The target is a Streptomyces protein containing the C-terminal domain of a TetR family transcriptional regulator. Its site is a largely helical surface, with a nonpolar patch bordered by charged side chains.

Target sequence: MAHYLAGAVDDDRDTCIARYELFLEVARRPHLRPALDAWGDAQRRAFAVELAAAGADDPEGDAAHLLTLLNGLILEQLAAPEPDFERTRLRPAIERYLVGPGSGGAM

Starting binder, 86 residues: SSSYDIDPEDYRRLKRALEDAETAEEKFRLLMEFLRRYGAVPKVSLLIEAIEENKDDPEKFKRYVEVLEVFVEKLYRRSAERRARQ

The predicted pose of the binder on its target:
């Protein structure tokens, strides 16, 4: 997961930027919002399946929260690229969310 | 390679074809052919699935295809901006 997202930002920046520009454009065209929502729901459901397979207790809630967190990290990286994004930002964020300080386990 | 090199004439042909298209189904076909030429289909695979899930609802189908069209426009503008800086 983290490795794939890091690859998308580093190797496919135009696609990442285009997707976020689309999200902002839909804010100006509210009749398109249901379509954008449907696309986002499909992404969340696909991620929830992966989290459920990995043993998450609340895969739907976890998917929603993690995607919000990860979109924020990706947007920051697109704006101000730093080296080792996967190791220094993505993986630690996923681990902190899923395992917490007292839980153990790691992604 | 961090970007798609979209040929401006290819995009102009797409725009003309979209203007001439009589149905949302034809627009979807044109957009899919364009995305395939540039290897971009995987980046919108979930949107494509959502479009296909709503093919029996003409108003939703039309709006979902419009979102795909806007995405393709944004992808082209990124390519054009890089070309202009060179």
């Amino acid at each position: 997961m983290a490795h794939y997202l890091a690859g998308a930002v580093d190797d496919d920046r135009d696609t990442c930027i285009a997707r976020y520009e689309l999200f902002l454009e839909v804010a100006r065209r509210p009749h398109l919002r249901p379509a954008l929502d449907a696309w986002g729901d499909a992404q969340r459901r696909a991620f929830a399946v992966e989290l459920a397979a990995a043993g998450a207790d609340d895969p739907e809630g976890d998917a929603a929260h993690l995607l919000t967190l990860l979109n924020g990290l990706i947007l920051e990286q697109l704006a101000a690229p730093e080296p080792d994004f996967e190791r220094t930002r993505l993986r630690p964020a996923i681990e902190r969310y899923l395992v917490g300080p007292g839980s153990g386990g790691a992604m | 390679s961090s970007s798609y090199d979209i040929d401006p004439e290819d995009y102009r042909r797409l725009k003309r074809a979209l203007e001439d298209a009589e149905t949302a189904e034809e627009k979807f076909r044109l957009l899919m052919e364009f995305l395939r030429r540039y290897g971009a289909v995987p980046k919108v695979s979930l949107l494509i699935e959502a479009i296909e899930e709503n093919k029996d609802d003409p108003e939703k189908f039309k709006r979902y295809v419009e979102v795909l069209e806007v995405f393709v426009e944004k992808l082209y503008r990124r390519s054009a901006e890089r070309r202009a800086r060179q």

The target's patch includes Ala18, Leu22, Leu32, Ala35 and Trp39, with Asp12, Asp14, Glu21 and Glu25 forming an acidic rim. The binder meets it mainly through helix 3 (around positions 43 to 50) and helix 4 (around 63 to 82). All structures and binding outcomes here are computed rather than measured. Each step alters the running best; edited residues belong to the binder, and their contact partners to the target.

The first step combines Ser1 to Asp, Leu47 to Val, Phe71 to Leu and Arg78 to Ile. Ser1 grazes Asp11, Leu47 meets Trp39, Phe71 covers Thr15, Ala18, Arg19 and Leu22, and Arg78 lies against Asp14 and Ile17. Predicted binding is greatly diminished. Leu71 loses Thr15 and Arg19, suggesting that smaller side chains underfill the interface.

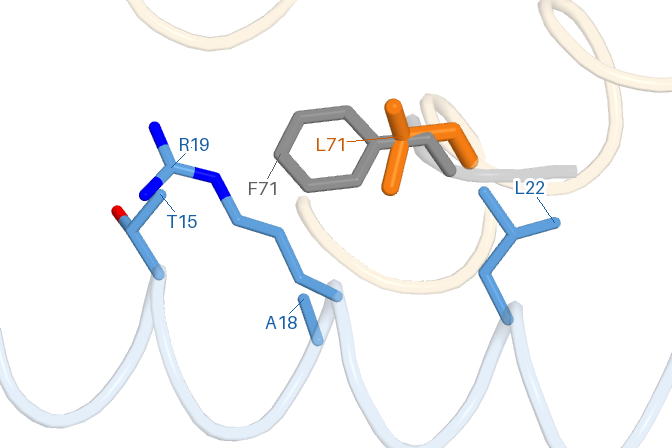
Phe71 to Leu beside Thr15, Ala18, Arg19 and Leu22, with the old side chain gray, the new orange and target residues blue. The close-ups each come from a single predicted structure, whose polar contacts are dashed; some don't hold up in repeat predictions, and the text doesn't count them.

Next come Tyr4 to Phe and Lys74 to Phe. Tyr4, in a loop, skims the target; Lys74 touches Ala18 and Glu21 and pairs with Glu25. The modelled result is improved binding, and both edits are carried forward. Phe74 trades the salt bridge for contact with Leu22, plausibly a useful exchange, though either edit could contribute.

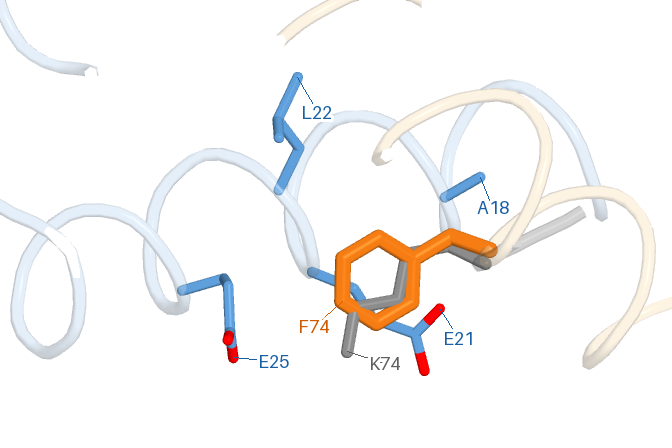
Lys74 to Phe beside target Ala18, Glu21, Leu22 and Glu25.

Leu46 to Tyr accompanies Arg78 to Leu. Leu46 rests on Ala42 and Gln43, while Arg78 now pairs with Glu21. The edits render the binder less potent in prediction. Tyr46 reaches target Ala46 and Leu78 reaches Ala18, but this packing may not repay the lost salt bridge.

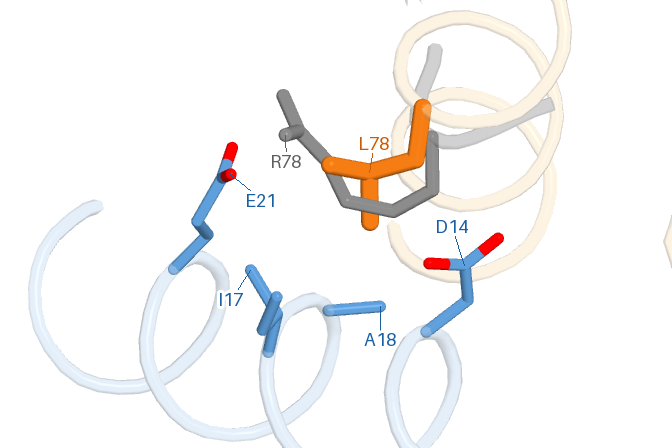
Arg78 to Leu beside target Asp14, Ile17, Ala18 and Glu21.

Arg82 to Glu reverses the charge of a residue paired with Asp14. It is predicted to be detrimental relative to the running best. Glu82 makes no lasting contact, presumably because like charges repel where opposite charges attracted.

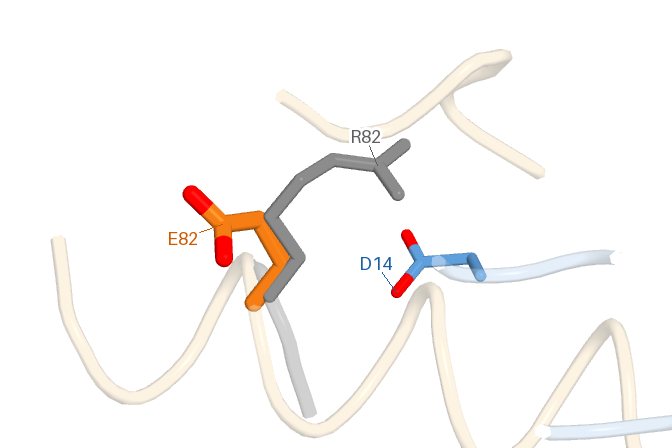
Arg82 to Glu beside target Asp14.

The next step joins Lys43 to His, Arg63 to Val, Glu66 to Ser and Arg78 to Lys. Lys43 bonds with Asp12 and Thr15, Arg63 and Glu66 engage His31, and Arg78 pairs with Glu21. The set is predicted to strongly disfavor complex formation. Lys78 keeps its pairing, but His43 replaces the Asp12 salt bridge with a hydrogen bond, and Val63 and Ser66 leave His31. These polar losses probably add up.

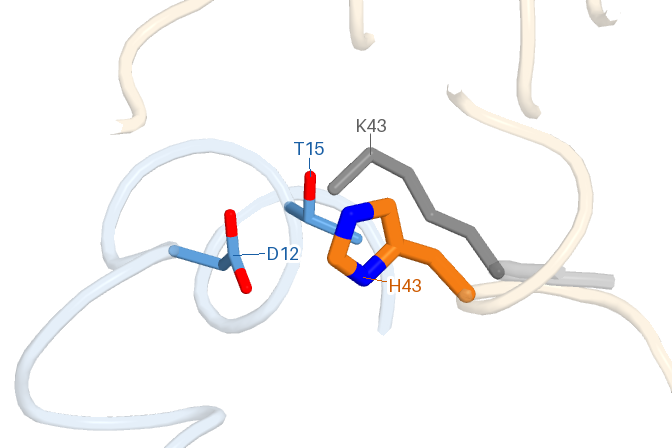
Lys43 to His beside target Asp12 and Thr15.

Now consider Leu47 to Tyr, Phe71 to Tyr, Arg78 to Asn and Arg82 to Met. Leu47 and Phe71 share Trp39, and the arginines pair with Glu21 and Asp14. Computed binding is diminished. Both tyrosines keep their predecessors' partners, and Asn78 hydrogen-bonds to Glu21, but both salt bridges vanish, a likely cost.

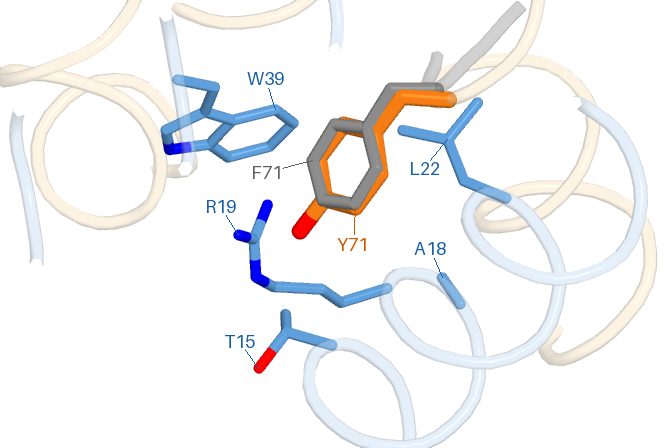
Phe71 to Tyr beside target Ala18, Arg19, Leu22 and Trp39.

Another step makes Tyr64 to His, Val70 to Asp, Phe71 to Trp and Arg78 to Asn. Tyr64 covers Ala35 and Ala38, Val70 and Phe71 share Leu22, and Arg78 pairs with Glu21. Were the binder to adopt these, a large loss of binding would be expected. Asp70 pairs with Arg29 and Trp71 bonds to the Thr15 backbone, but both abandon Leu22. New polar bonds seem poor compensation for that packing.

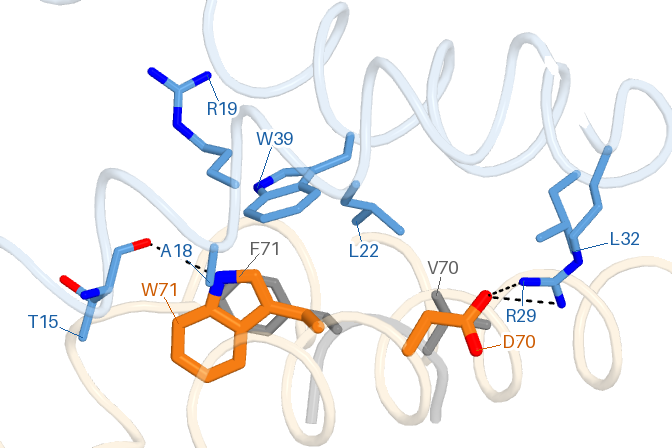
Phe71 to Trp and Val70 to Asp beside target Thr15, Leu22, Arg29 and Trp39.

Ser1 to Met comes with Phe74 to Arg. Ser1 grazes Asp11, while Phe74 spans Ala18, Glu21, Leu22 and Glu25. The pair makes the modelled binder less potent. Arg74 forms a salt bridge with Glu21 but loses Leu22 and Glu25, suggesting again that a ring suits this position better than a positive charge.

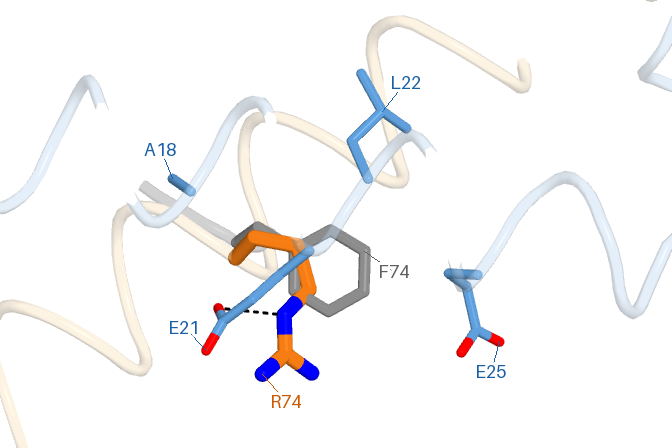
Phe74 to Arg beside target Ala18, Glu21, Leu22 and Glu25.

Leu46 to Met, Arg63 to Phe, Phe74 to His and Leu75 to Phe follow. The old residues' partners include Ala42, His31, Leu22 and Thr15, respectively. The combination is predicted to be highly detrimental. No reliable bound arrangement emerges, so contacts cannot explain the result.

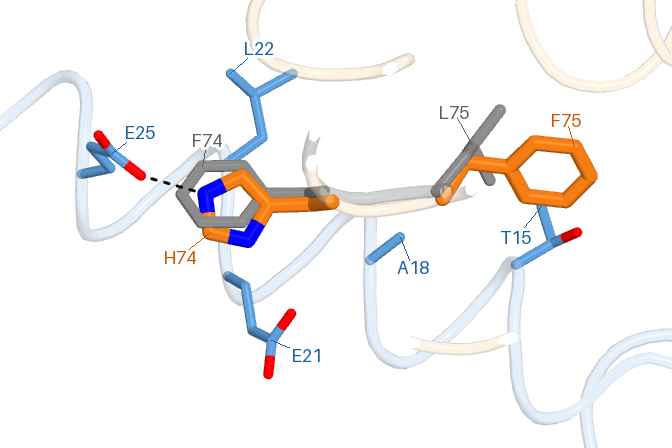
Phe74 to His and Leu75 to Phe beside target Thr15, Ala18, Glu21 and Leu22.

Leu75 to Val shortens a side chain touching Thr15 and Ala18. Predicted complex formation is essentially unaffected, and the running best stands. Val75 keeps Ala18 while binder Phe71 picks up Thr15, perhaps compensating.

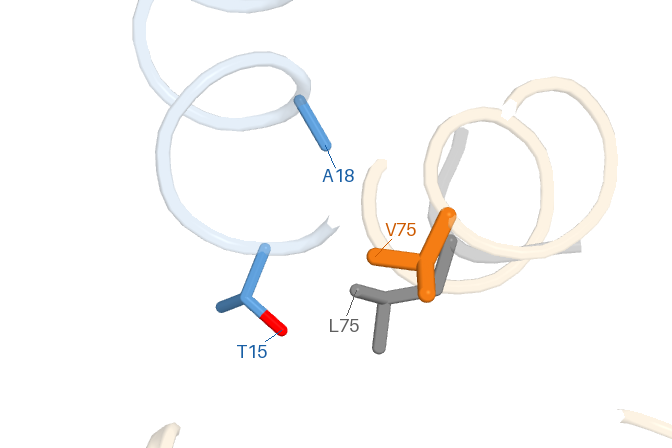
Leu75 to Val beside target Thr15 and Ala18.

Phe4 to Trp is paired with Glu66 to Lys. Phe4 brushes Asp14 and Thr15; Glu66 touches Leu32 and hydrogen-bonds to His31. In this mutant, predicted binding is diminished. Trp4 remains peripheral and Lys66 keeps only Leu32, pointing to the lost hydrogen bond as a possible cause.

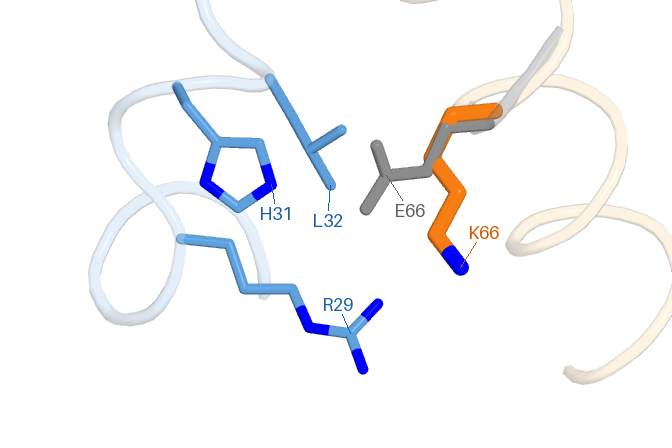
Glu66 to Lys beside target Arg29, His31 and Leu32.

Val67 to Phe enlarges a residue lying among Leu22, Leu32 and Ala35. The expected result is improved binding, and the edit joins the running best. The ring keeps those partners and adds Val26, Leu36 and Trp39, apparently filling nonpolar space that valine leaves open. Made alone, this edit can take the credit.

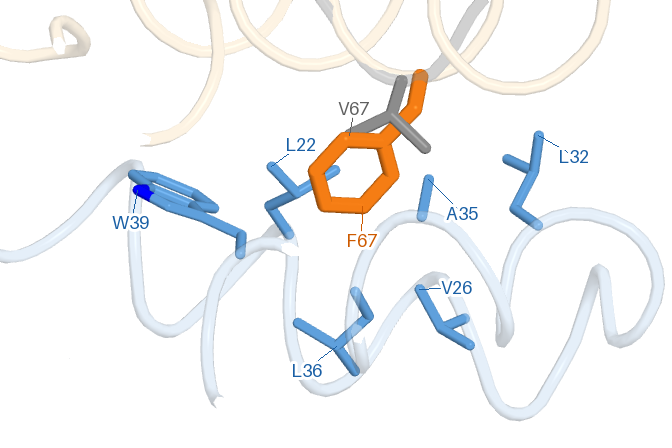
Val67 to Phe beside target Leu22, Val26, Leu32, Ala35, Leu36 and Trp39.

Glu73 to Lys alters a helix 4 residue with no regular partner. It leaves the binder about equally potent in prediction and is not kept. Lys73 approaches Arg29, but any repulsion seems to cost little.

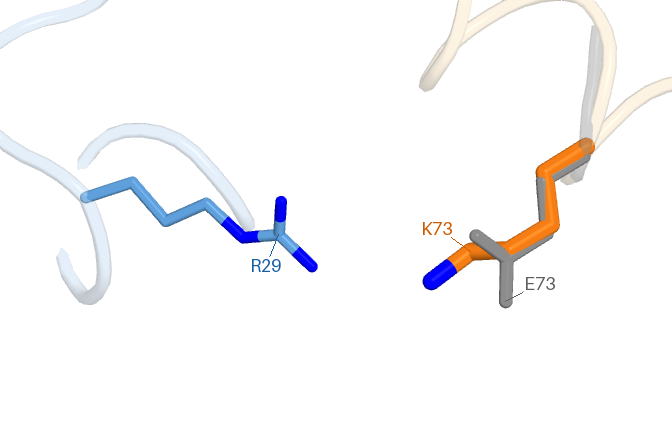
Glu73 to Lys beside target Arg29.

Ser3 to Gly, Phe74 to Gly, Leu75 to Met and Arg78 to Ala come together. Ser3 lacks a stable partner, while the others engage Leu22, Thr15 and Glu21, respectively. The set is predicted to be roughly neutral, and the running best stays. Helix 4 sheds packing and a salt bridge, but binder Ser2 and Phe4 gain backbone hydrogen bonds around target Asp14, possibly offsetting the loss.

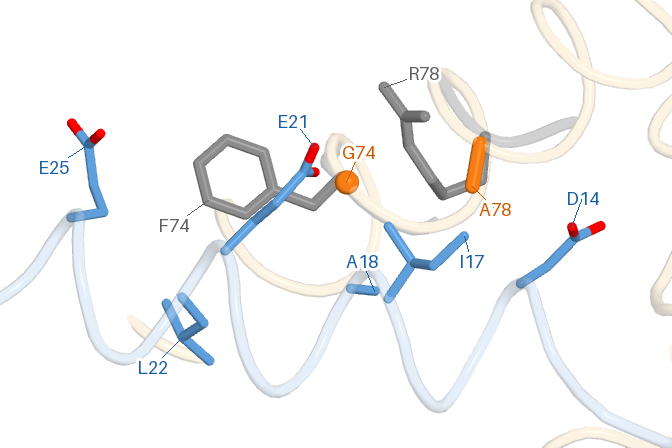
Arg78 to Ala and Phe74 to Gly beside target Asp14, Ile17, Glu21 and Leu22.

Val70 to Arg and Phe74 to Asn replace neighbors of target Leu22. Modelled complex formation is little affected, and neither edit is retained. Arg70 pairs with Glu25, though near Arg29, and Asn74 bonds to the Ala18 backbone. Here polar contacts may balance the lost packing.

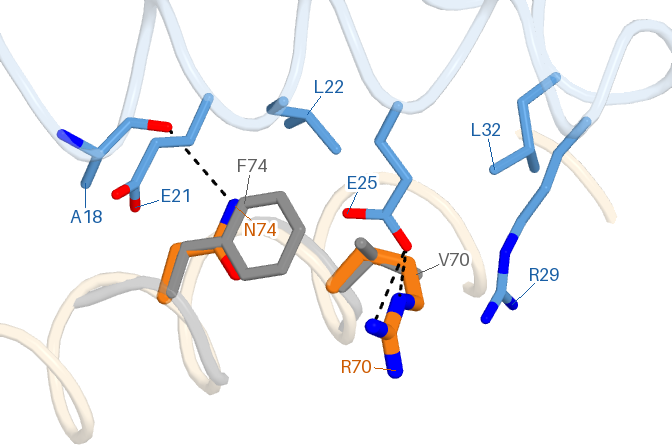
Phe74 to Asn and Val70 to Arg beside target Ala18, Leu22, Glu25 and Arg29.

Next are Leu47 to Trp, Phe67 to Leu, Phe74 to Ser and Arg82 to Tyr. Leu47 meets Trp39, both phenylalanines touch Leu22, and Arg82 pairs with Asp14. Computed binding is diminished. Trp47 adds packing and Ser74 adds hydrogen bonds, but Leu67 loses Val26, Leu32 and Trp39, and Tyr82 leaves Asp14. Those losses probably dominate.

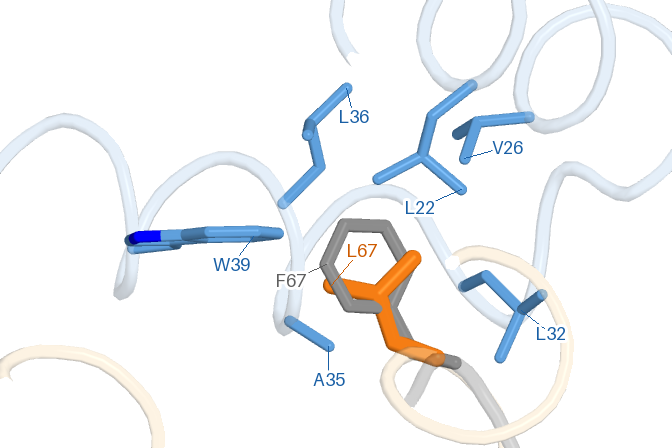
Phe67 to Leu beside target Leu22, Val26, Leu32 and Trp39.

Lys43 to Ser and Phe74 to Leu alter residues engaging Asp12 and Leu22, respectively. Were the binder to take these on, no real change in binding would be expected, so the running best stands. Ser43 keeps Thr15 without the salt bridge, which seems dispensable here, and Leu74 preserves most of the ring's contacts.

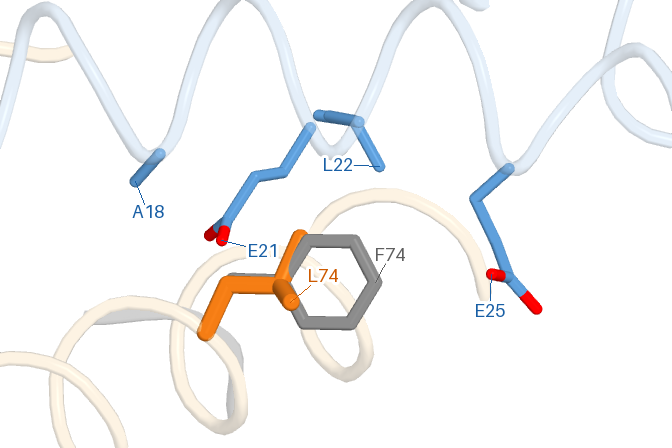
Phe74 to Leu beside target Ala18, Glu21, Leu22 and Glu25.

Another step combines Ser3 to Gly, Glu49 to Lys, Ala50 to Val and Arg63 to Ile. Ser3 and Glu49 lack stable partners, Ala50 grazes Ala38, and Arg63 skims His31, Leu32 and Ala35. The edits render the binder more potent in prediction, and all are kept. Val50 settles against Ala38 and Ile63 against Leu32, while Gly3 brushes Asp14 and Lys49 stays free. Closer nonpolar packing may explain the gain, though no edit is isolated.

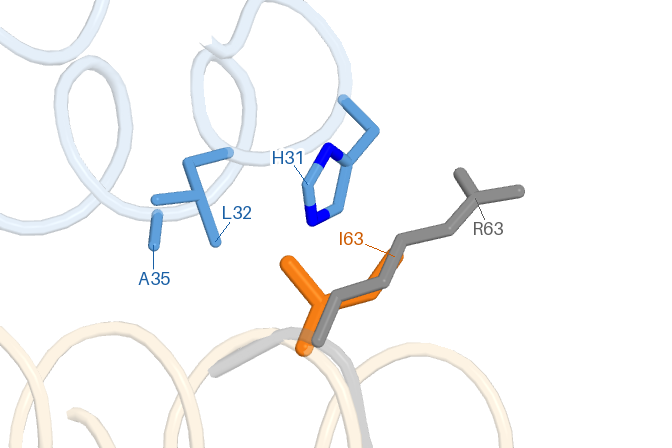
Arg63 to Ile beside target His31, Leu32 and Ala35.

This is the best design overall, with a confidently modelled interface and far better predicted binding than the start. It carries Ser3 to Gly, Tyr4 to Phe, Glu49 to Lys, Ala50 to Val, Arg63 to Ile, Val67 to Phe and Lys74 to Phe.

Final sequence: SSGFDIDPEDYRRLKRALEDAETAEEKFRLLMEFLRRYGAVPKVSLLIKVIEENKDDPEKFKIYVEFLEVFVEFLYRRSAERRARQ

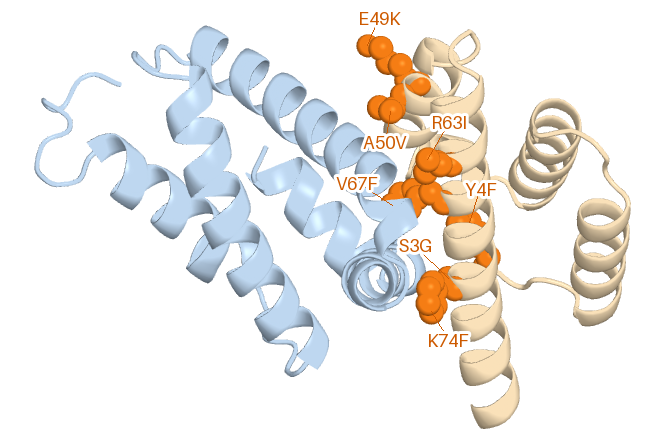
The final complex, with the target pale blue, the binder pale orange and side chains that differ from the start as orange spheres.

The predictions favor a binder whose helix 4 lays nonpolar side chains across target Leu22, Leu32 and Trp39. Binder Phe67 has the clearest support, and Phe71 appears worth keeping, since every combination replacing it fares worse. Binder Leu46, Leu47, Val50, Ile63 and Tyr64 extend this packing. Position 74 appears to prefer Phe to Lys or Arg, though it accepts smaller residues in some combinations once Phe67 is present.

At the edges, the predictions favor binder Arg82 opposite target Asp14 and, less certainly, a hydrogen-bonding Glu66 opposite target His31. The salt bridges of binder Lys43 and Arg78 can sometimes be spared. The predictions argue against an acid at position 82, shrinking the rings at 67 and 71, or giving up central nonpolar packing merely to gain a polar bond.